The target was a bacterial DNA-binding transcriptional regulator of the MarR family.

Target sequence: MSREKLDTLRSDVANEMQRMQASVDAFDALAASVLGINRTDLRCLELLMQTEFATPGILGPALGLTTGSVTAMLDRLEQLGHLSRSADPADRRKVLVCITPAARAKTWGLYSPFASEGTRLLEPYTAEQLALLAGFLRESRLLYERELKRVQALPVPEKPVKKRRSRPAASKP

Starting binder sequence: MSELDRLMEREAGAQIFAQNLKKFQRENGIEHPTREDLERFLRQVAKDPWNSYGLSHFTPDYRELAEEYLAA

The two are predicted to dock like this:
């Protein structure tokens, strides 16, 4: 295979990766809009779909939110009927956050075609081809994770923000 | 005690794994999961519609966490 044809194939792979990312971003933005929430709120519901409950202490770091921002998000999502909060029977100081059945059903309705169509998409591939695809995607993910750490270490310009200083909220389990 | 209790105190991915393994153990009457039990758990997770085909930004690496669990 010529170098020119090989370079074309590599470019095709890179371009399709970028197009897929753009399509996923567009779909998630629309899904969030249909649910009446923002992208961070959608990520919260995504996490809650995978477990029986979560705690605010886990949600904050997972979503990149401060304690106060988590509380505000949970208040908003509860008012919208997307989640509920209850006390942990084993530790009444802990708050258990659960997605509501209505939000679970609506979120599942938006995303369920990917579960069935995604399975069908992979059916034509051999075991070797699937191993190759998974390996490439894994290495691509690891590249992004390394570069994310590098960019997180860069100085971030800080602009003055017009808001009154509020008392820091601190909570620990 | 347990390694599951330690996982519940880590980041979200570890908590998701631990809760789902505890649920699997509860549903199957398993107190001390063997490697064979974890392989069965991993197969069950792989068939869960929400965990299929990348529907969540927070899908943990279940295989990696299972190996960590067994190594502890």
């Amino acid at each position: 295979m010529s170098r020119e044809k090989l370079d074309t194939l590599r470019s095709d792979v890179a371009n399709e990766m970028q197009r897929m990312q753009a399509s996923v971003d567009a779909f998630d933005a629309l899904a969030a809009s249909v649910l009446g929430i923002n992208r961070t709120d959608l990520r919260c519901l995504e996490l809650l779909m995978q477990t029986e409950f979560a705690t605010p202490g886990i949600l904050g770091p997972a979503l990149g939110l401060t304690t106060g921002s988590v509380t505000a998000m949970l208040d908003r999502l509860e008012q919208l009927g997307h989640l509920s909060r209850s006390a942990d029977p084993a530790d009444r100081r802990k708050v258990l956050v659960c997605i509501t059945p209505a939000a679970r059903a609506k979120t599942w309705g938006l995303y369920s075609p990917f579960a069935s169509e995604g399975t069908r998409l992979l059916e034509p591939y051999t075991a070797e081809q699937l191993a190759l695809l998974a390996g490439f995607l894994r290495e691509s993910r690891l590249l992004y994770e390394r570069e994310l750490k590098r960019v997180q270490a860069l100085p971030v310009p800080e602009k003055p923000v017009k808001k009154r200083r509020s008392r820091p909220a601190a909570s620990k389990p | 005690m347990s390694e599951l209790d330690r996982l519940m105190e880590r980041e979200a991915g570890a908590q998701i794994f631990a809760q789902n393994l505890k649920k699997f153990q509860r549903e199957n009457g398993i107190e001390h999961p063997t490697r064979e039990d974890l392989e069965r758990f991993l197969r069950q997770v792989a068939k869960d519609p929400w965990n299929s085909y990348g529907l969540s930004h927070f899908t943990p690496d279940y295989r990696e966490l299972a190996e960590e669990y067994l190594a502890a």

All structures and binding outcomes described here were computational predictions, and none was measured.

The first candidate changed binder asparagine 20, which hydrogen-bonded to the backbone of target Gln50, to glutamine. Predicted affinity decreased. Gln20 kept that bond, so the contacts did not explain the loss, although a longer side chain may cost more to immobilize.

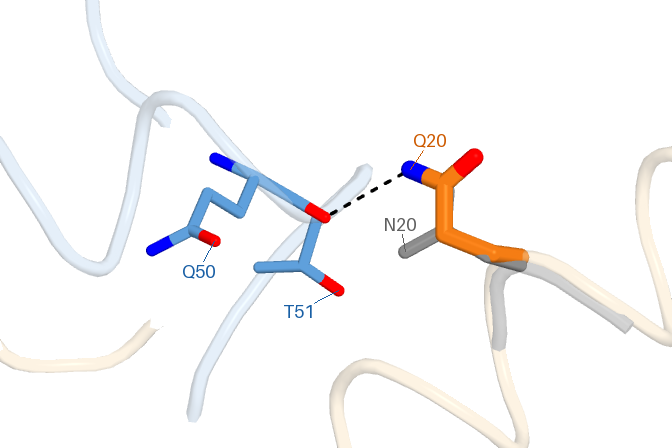
Asparagine 20 to glutamine near target Gln50 and Thr51, with the old side chain gray, the new one orange and target residues blue. Dashes in these pictures mark polar contacts in a single prediction; the text follows the consensus of the predictions, so the two can differ.

Binder isoleucine 16, which rested against target Gln50, was mutated to tyrosine. This candidate was expected to be a much weaker binder. Tyr16 reached target Leu47, Gln50, Thr51 and Ile58 and hydrogen-bonded to the Leu47 backbone, but its ring was probably too bulky to sit comfortably.

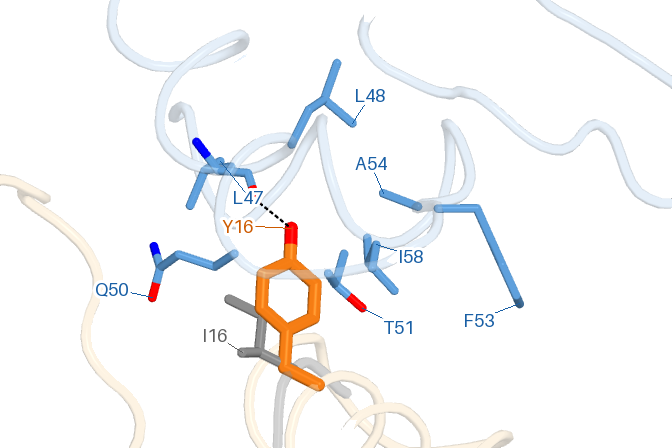
Isoleucine 16 to tyrosine, with target Leu47, Gln50, Thr51 and Ile58.

Mutating the same isoleucine 16 to valine left predicted affinity essentially unchanged, and the starting design remained the current lead. Val16 touched target Gln50 and Thr51, while binder Gln19 traded its hydrogen bond to Thr51 for packing. Valine's similar nonpolar, beta-branched shape probably made it an adequate substitute.

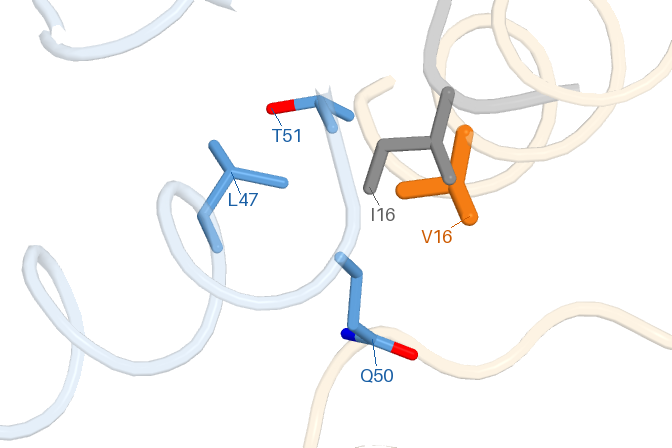
Isoleucine 16 to valine, with target Leu47, Gln50 and Thr51.

Another candidate changed isoleucine 16 to leucine and was inferior by the score. Leu16 lay against target Leu47 and Thr51 instead of Gln50, and binder Phe58 lost contact with target Arg43 and Leu63. Because the two side chains are isomers, the branch position appeared to matter.

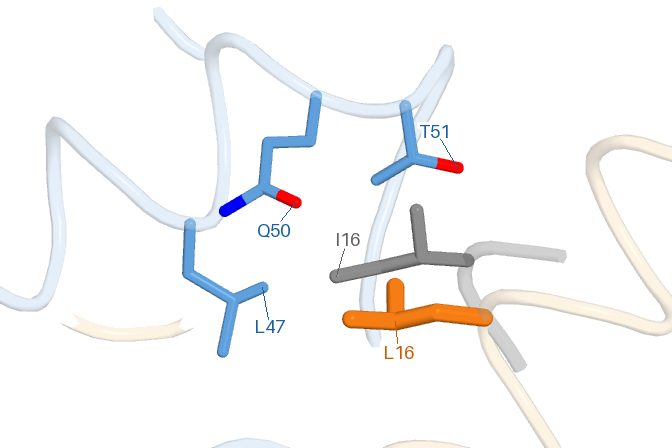
Isoleucine 16 to leucine, with target Leu47, Gln50 and Thr51.

Binder lysine 23, which only grazed target Glu52, was changed to leucine. By the model, this candidate was less likely to bind. Leu23 found no stable partner, and the mutation may have removed a useful attraction to the acidic Glu52.

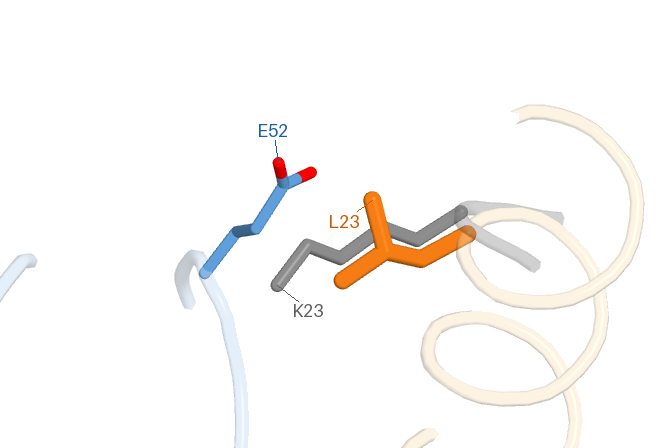
Lysine 23 to leucine, with target Glu52.

Binder histidine 57, a loop residue that hydrogen-bonded to target Glu46 through both backbone and side chain, was mutated to proline. Predicted affinity increased, and this candidate became the current lead. Pro57 gave up those bonds and leaned on target Arg43, while binder Asn51 gained a hydrogen bond to target Gln50. Proline may have stiffened the loop in a shape suited to binding.

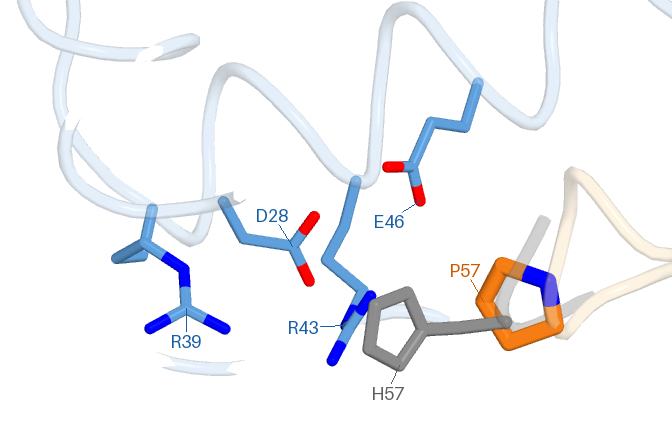
Histidine 57 to proline, with target Asp28, Arg39, Arg43 and Glu46.

The next candidate combined glutamine 19 to asparagine with tryptophan 50 to phenylalanine. Binder Gln19 had hydrogen-bonded to target Thr51 and the backbone of Glu52 and Phe53, while binder Trp50 had contacted target Glu46, Met49, Gln50, Thr107, Trp108 and Tyr111. The candidate was expected to be a stronger binder, and both mutations were carried forward. Asn19 kept the bonds to Thr51 and Phe53, Phe50 covered Met49, Gln50 and Trp108, and binder Gln15 gained hydrogen bonds to target Thr55. The smaller residues may have let the binder settle more closely, but their contributions could not be separated.

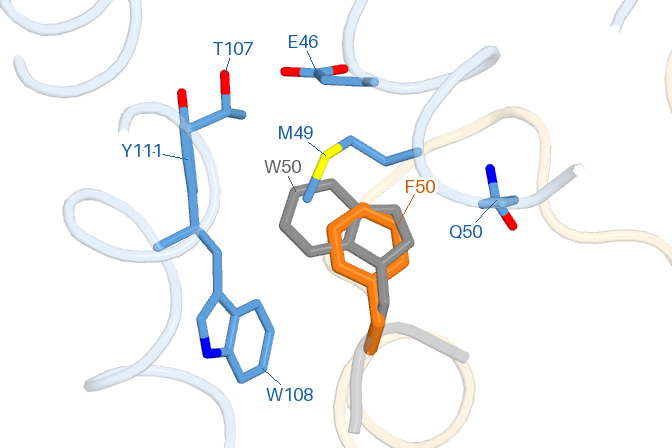
Tryptophan 50 to phenylalanine, with target Glu46, Met49, Gln50, Thr107, Trp108 and Tyr111.

Binder isoleucine 16, now nestled against target Leu47, Gln50 and Thr51, was mutated to threonine. Predicted affinity decreased sharply, and the binder could not be reliably placed. Threonine resembles the tolerated valine in shape, so burial of its hydroxyl group was the likely cost.

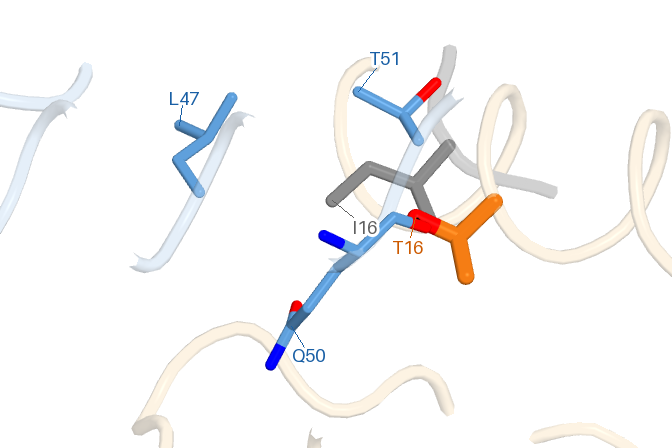
Isoleucine 16 to threonine, with target Leu47, Gln50 and Thr51.

Alanine 12 to serine was paired with proline 49 to alanine. Binder Ala12 had lightly touched target Leu47, Ile58 and Ala62, and binder Pro49 had rested on target Trp108. The candidate was far inferior by the score. Ser12 kept the same faint contacts and Ala49 touched Trp108 and Ala115, which left the drop unexplained. A hydroxyl beside a nonpolar patch or the loss of proline's rigidity may have contributed.

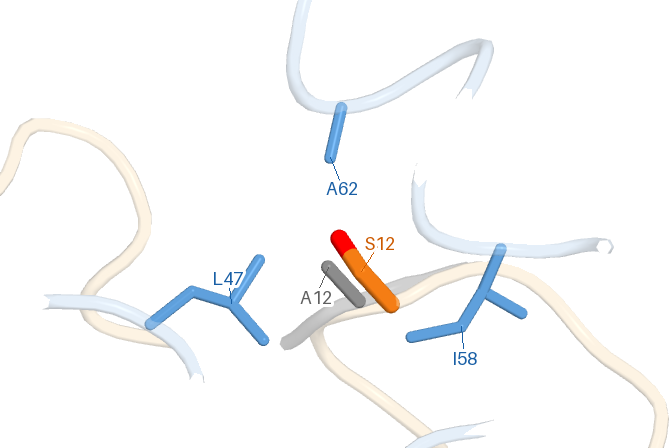
Alanine 12 to serine, with target Leu47, Ile58 and Ala62.

One candidate changed asparagine 19 to glutamine and lysine 23 to aspartate. Binder Asn19 had hydrogen-bonded to target Thr51 and the Phe53 backbone, and binder Lys23 had lain against target Glu52. By the model, the candidate was much less likely to bind, and no dependable binding mode emerged. Asp23 plausibly repelled Glu52, although the return to glutamine could also have contributed.

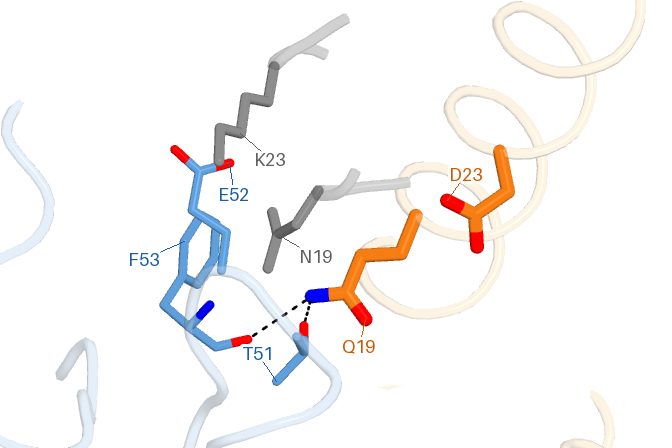
Asparagine 19 to glutamine and lysine 23 to aspartate, with target Thr51, Glu52 and Phe53.

Glutamate 11 to aspartate, isoleucine 16 to glutamate, phenylalanine 50 to aspartate and tyrosine 53 to phenylalanine were tested together. Binder Glu11 had brushed target Ile58, Ile16 and Phe50 had flanked target Gln50, and Tyr53 had covered target Ala115, Gly118, Thr119 and Leu122. The candidate was expected to be a far weaker binder, and its placement was uncertain. Charges at the nonpolar packing positions 16 and 50 were the most plausible cause.

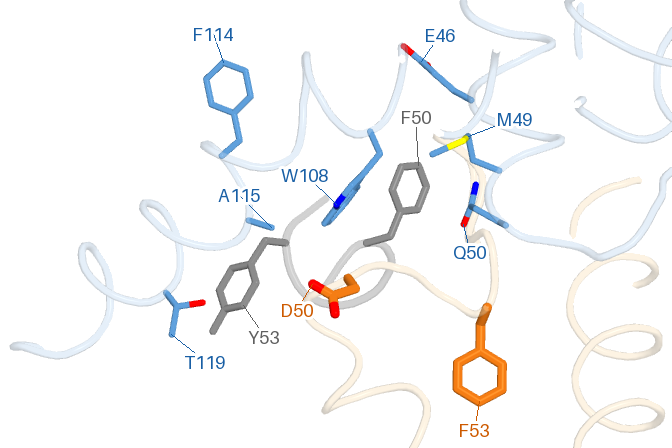
Phenylalanine 50 to aspartate and tyrosine 53 to phenylalanine, overlaid on the earlier design's pose, with target Met49, Gln50, Trp108, Ala115 and Thr119.

Another candidate combined glutamine 15 to tyrosine, isoleucine 16 to tyrosine, proline 57 to alanine and phenylalanine 58 to alanine. Binder Gln15 had contacted target Ala54, Thr55 and Ile58, and Ile16 the neighboring Leu47, Gln50 and Thr51. Binder Pro57 had skimmed target Arg43 and Glu46, while Phe58 had sat among target Arg43, Leu47, Ala62 and Leu63. Predicted affinity decreased greatly, with no reliable arrangement of the complex. Tyr16 had already been unfavorable alone, and removing the Phe58 ring probably exposed a hydrophobic patch.

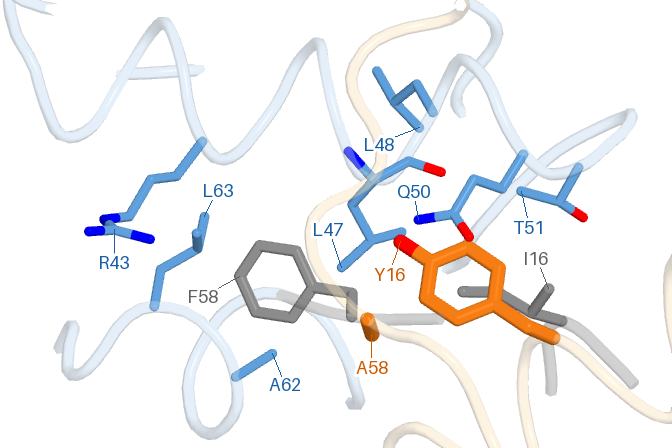
Phenylalanine 58 to alanine and isoleucine 16 to tyrosine, overlaid on the earlier design's pose, with target Arg43, Leu47, Gln50, Ala62 and Leu63.

The next mutations were alanine 12 to valine, glutamine 15 to methionine, serine 52 to glutamine and serine 56 to arginine. In the binder, Ala12 had made only faint contacts, Ser52 had no stable partner, and Gln15 and Ser56 had hydrogen-bonded to target Thr55 and Gln50, respectively. This candidate was inferior by the score. Val12 packed against target Leu47, Ile58 and Ala62, Met15 against Thr51 and Ala54, and Gln52 against Ala115, while Arg56 scarcely reached Glu46. The added packing may not have repaid the lost hydrogen bonds.

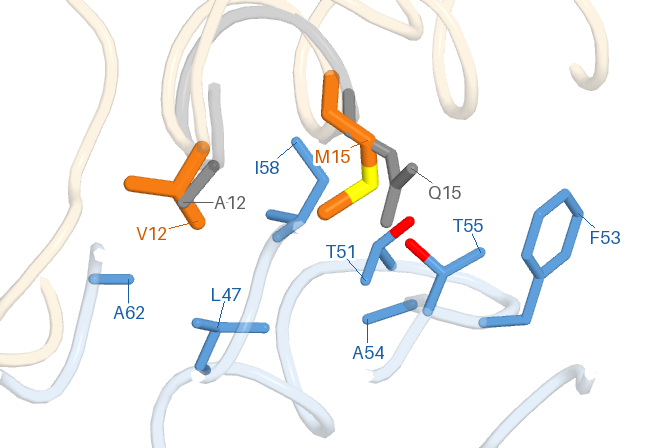
Glutamine 15 to methionine and alanine 12 to valine, with target Leu47, Thr51, Ala54, Ile58 and Ala62.

Glutamate 3 to valine, glutamate 11 to aspartate, glutamine 15 to phenylalanine and asparagine 51 to valine were introduced together. Binder Glu3 had no lasting contact, Glu11 and Asn51 had grazed target Ile58 and Gln50, respectively, and Gln15 had contacted target Ala54, Thr55 and Ile58. By the model, this candidate was more likely to bind, and it became the current lead. Phe15 spread across target Phe53, Ala54, Thr55 and Ile58, whereas the other new residues made little or no contact. Aromatic packing may have outweighed the loss of the Thr55 hydrogen bonds, binder Glu9's salt bridge to target Lys94 and binder Phe50's contact with target Trp108, but no candidate isolated it.

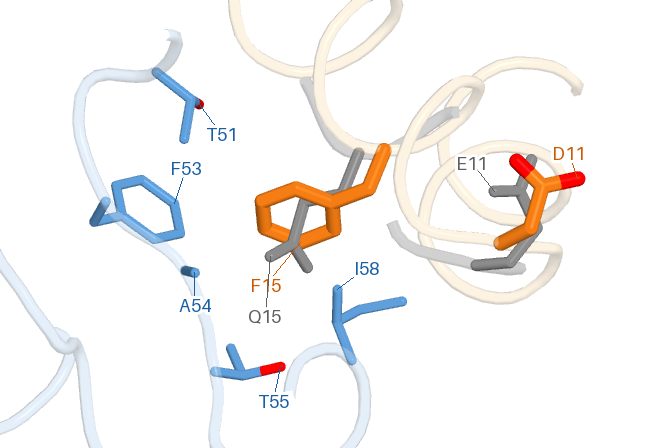
Glutamine 15 to phenylalanine and glutamate 11 to aspartate, with target Phe53, Ala54, Thr55 and Ile58.

Phenylalanine 50 to tyrosine was combined with serine 56 to glutamate. Binder Phe50 had rested on target Met49 and Gln50, and binder Ser56 had hydrogen-bonded to target Glu46 and Gln50. Predicted affinity decreased. Tyr50 contacted target Met49, Arg104 and Trp108, but Glu56 had no stable partner, suggesting that lost hydrogen bonds and repulsion from Glu46 contributed.

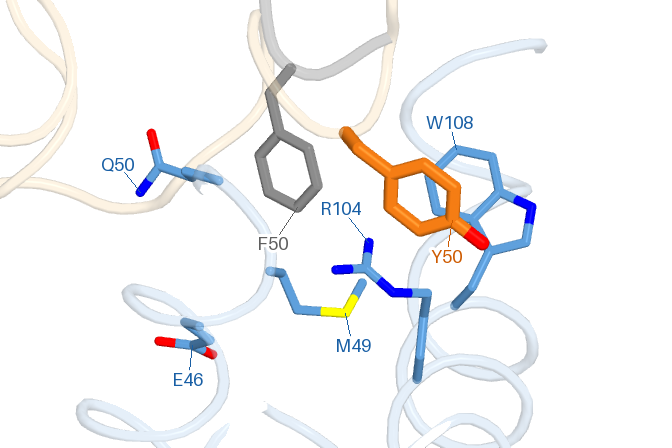
Phenylalanine 50 to tyrosine, with target Met49, Gln50, Arg104 and Trp108.

A further candidate carried methionine 8 to leucine, alanine 12 to leucine, isoleucine 16 to phenylalanine and phenylalanine 58 to tryptophan. Binder Met8 had touched target Phe53, Ala12 had hovered near Leu47, Ile16 had met Gln50 and Thr51, and Phe58 had packed among Arg43, Glu46, Leu47 and Ala62. It was expected to be a much weaker binder. Leu8 lost target Phe53, and Leu12, Phe16 and Trp58 all converged on target Leu47, probably overfilling that region.

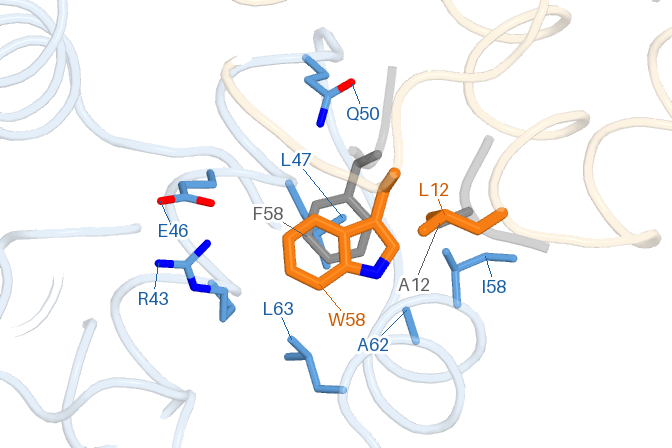
Phenylalanine 58 to tryptophan and alanine 12 to leucine, with target Arg43, Leu47, Ile58 and Ala62.

Asparagine 19 to leucine was paired with phenylalanine 58 to histidine. Binder Asn19 had bonded to target Thr51 and Phe53, and binder Phe58 had occupied the patch around target Leu47. The candidate was inferior by the score. Leu19 packed on Phe53 without hydrogen bonds, and the smaller, more polar His58 retained only Leu47 and Ala62. Either loss could have accounted for the decline.

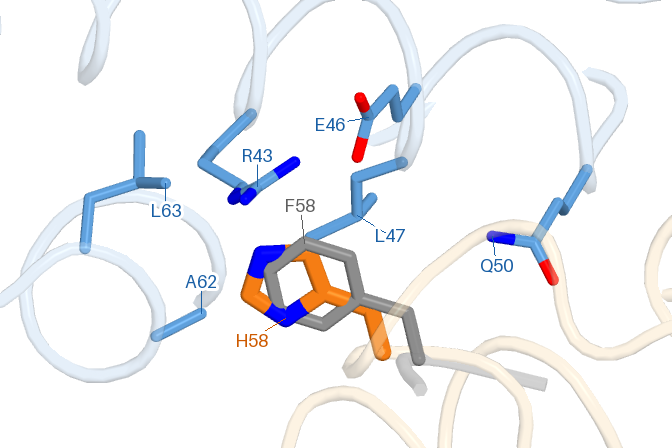
Phenylalanine 58 to histidine, with target Arg43, Glu46, Leu47 and Ala62.

The best design was therefore the current lead, with Val3, Asp11, Phe15, Asn19, Phe50, Val51 and Pro57. It had a confidently modelled interface and was expected to be a far stronger binder than the starting design.

Final binder sequence: MSVLDRLMERDAGAFIFANNLKKFQRENGIEHPTREDLERFLRQVAKDPFVSYGLSPFTPDYRELAEEYLAA

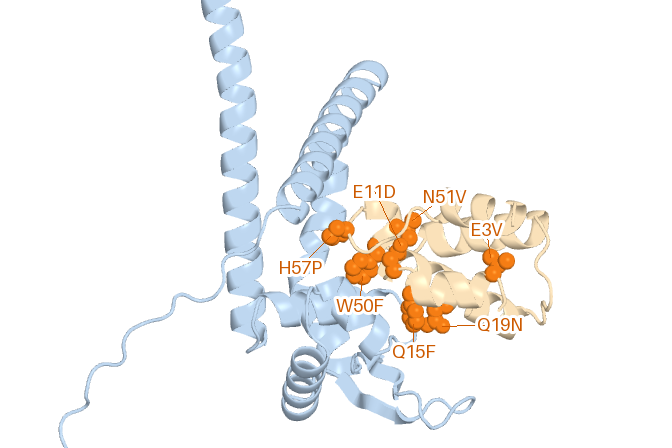
The final complex, with the target pale blue, the binder pale orange and side chains that differ from the start as orange spheres.

Overall, the predictions favored closely fitted nonpolar residues around target Leu47 to Ala62. Binder position 16 suited isoleucine or valine, and the best design placed Phe15 over target Phe53 to Ile58, Phe50 on target Met49 and Gln50, and Phe58 beside target Leu47 and Ala62. Binder Met8 added packing on target Phe53, while Pro49, Tyr53 and Leu55 covered the target surface from Trp108 to Thr119.

Short polar side chains supplied the hydrogen bonds, with binder Asn19 engaging target Thr51 and Phe53, and binder Asn20, Ser56 and Thr59 engaging target Gln50. The predictions also favored proline at binder position 57 and basic residues near target Glu52, where binder Lys23 lay and Arg26 formed a salt bridge. They disfavored leucine, aromatic or polar residues at position 16 and, on the less direct evidence of combined mutations, acidic residues at 23, 50 or 56, replacement of Phe58 or Ser56, and added bulk around target Leu47.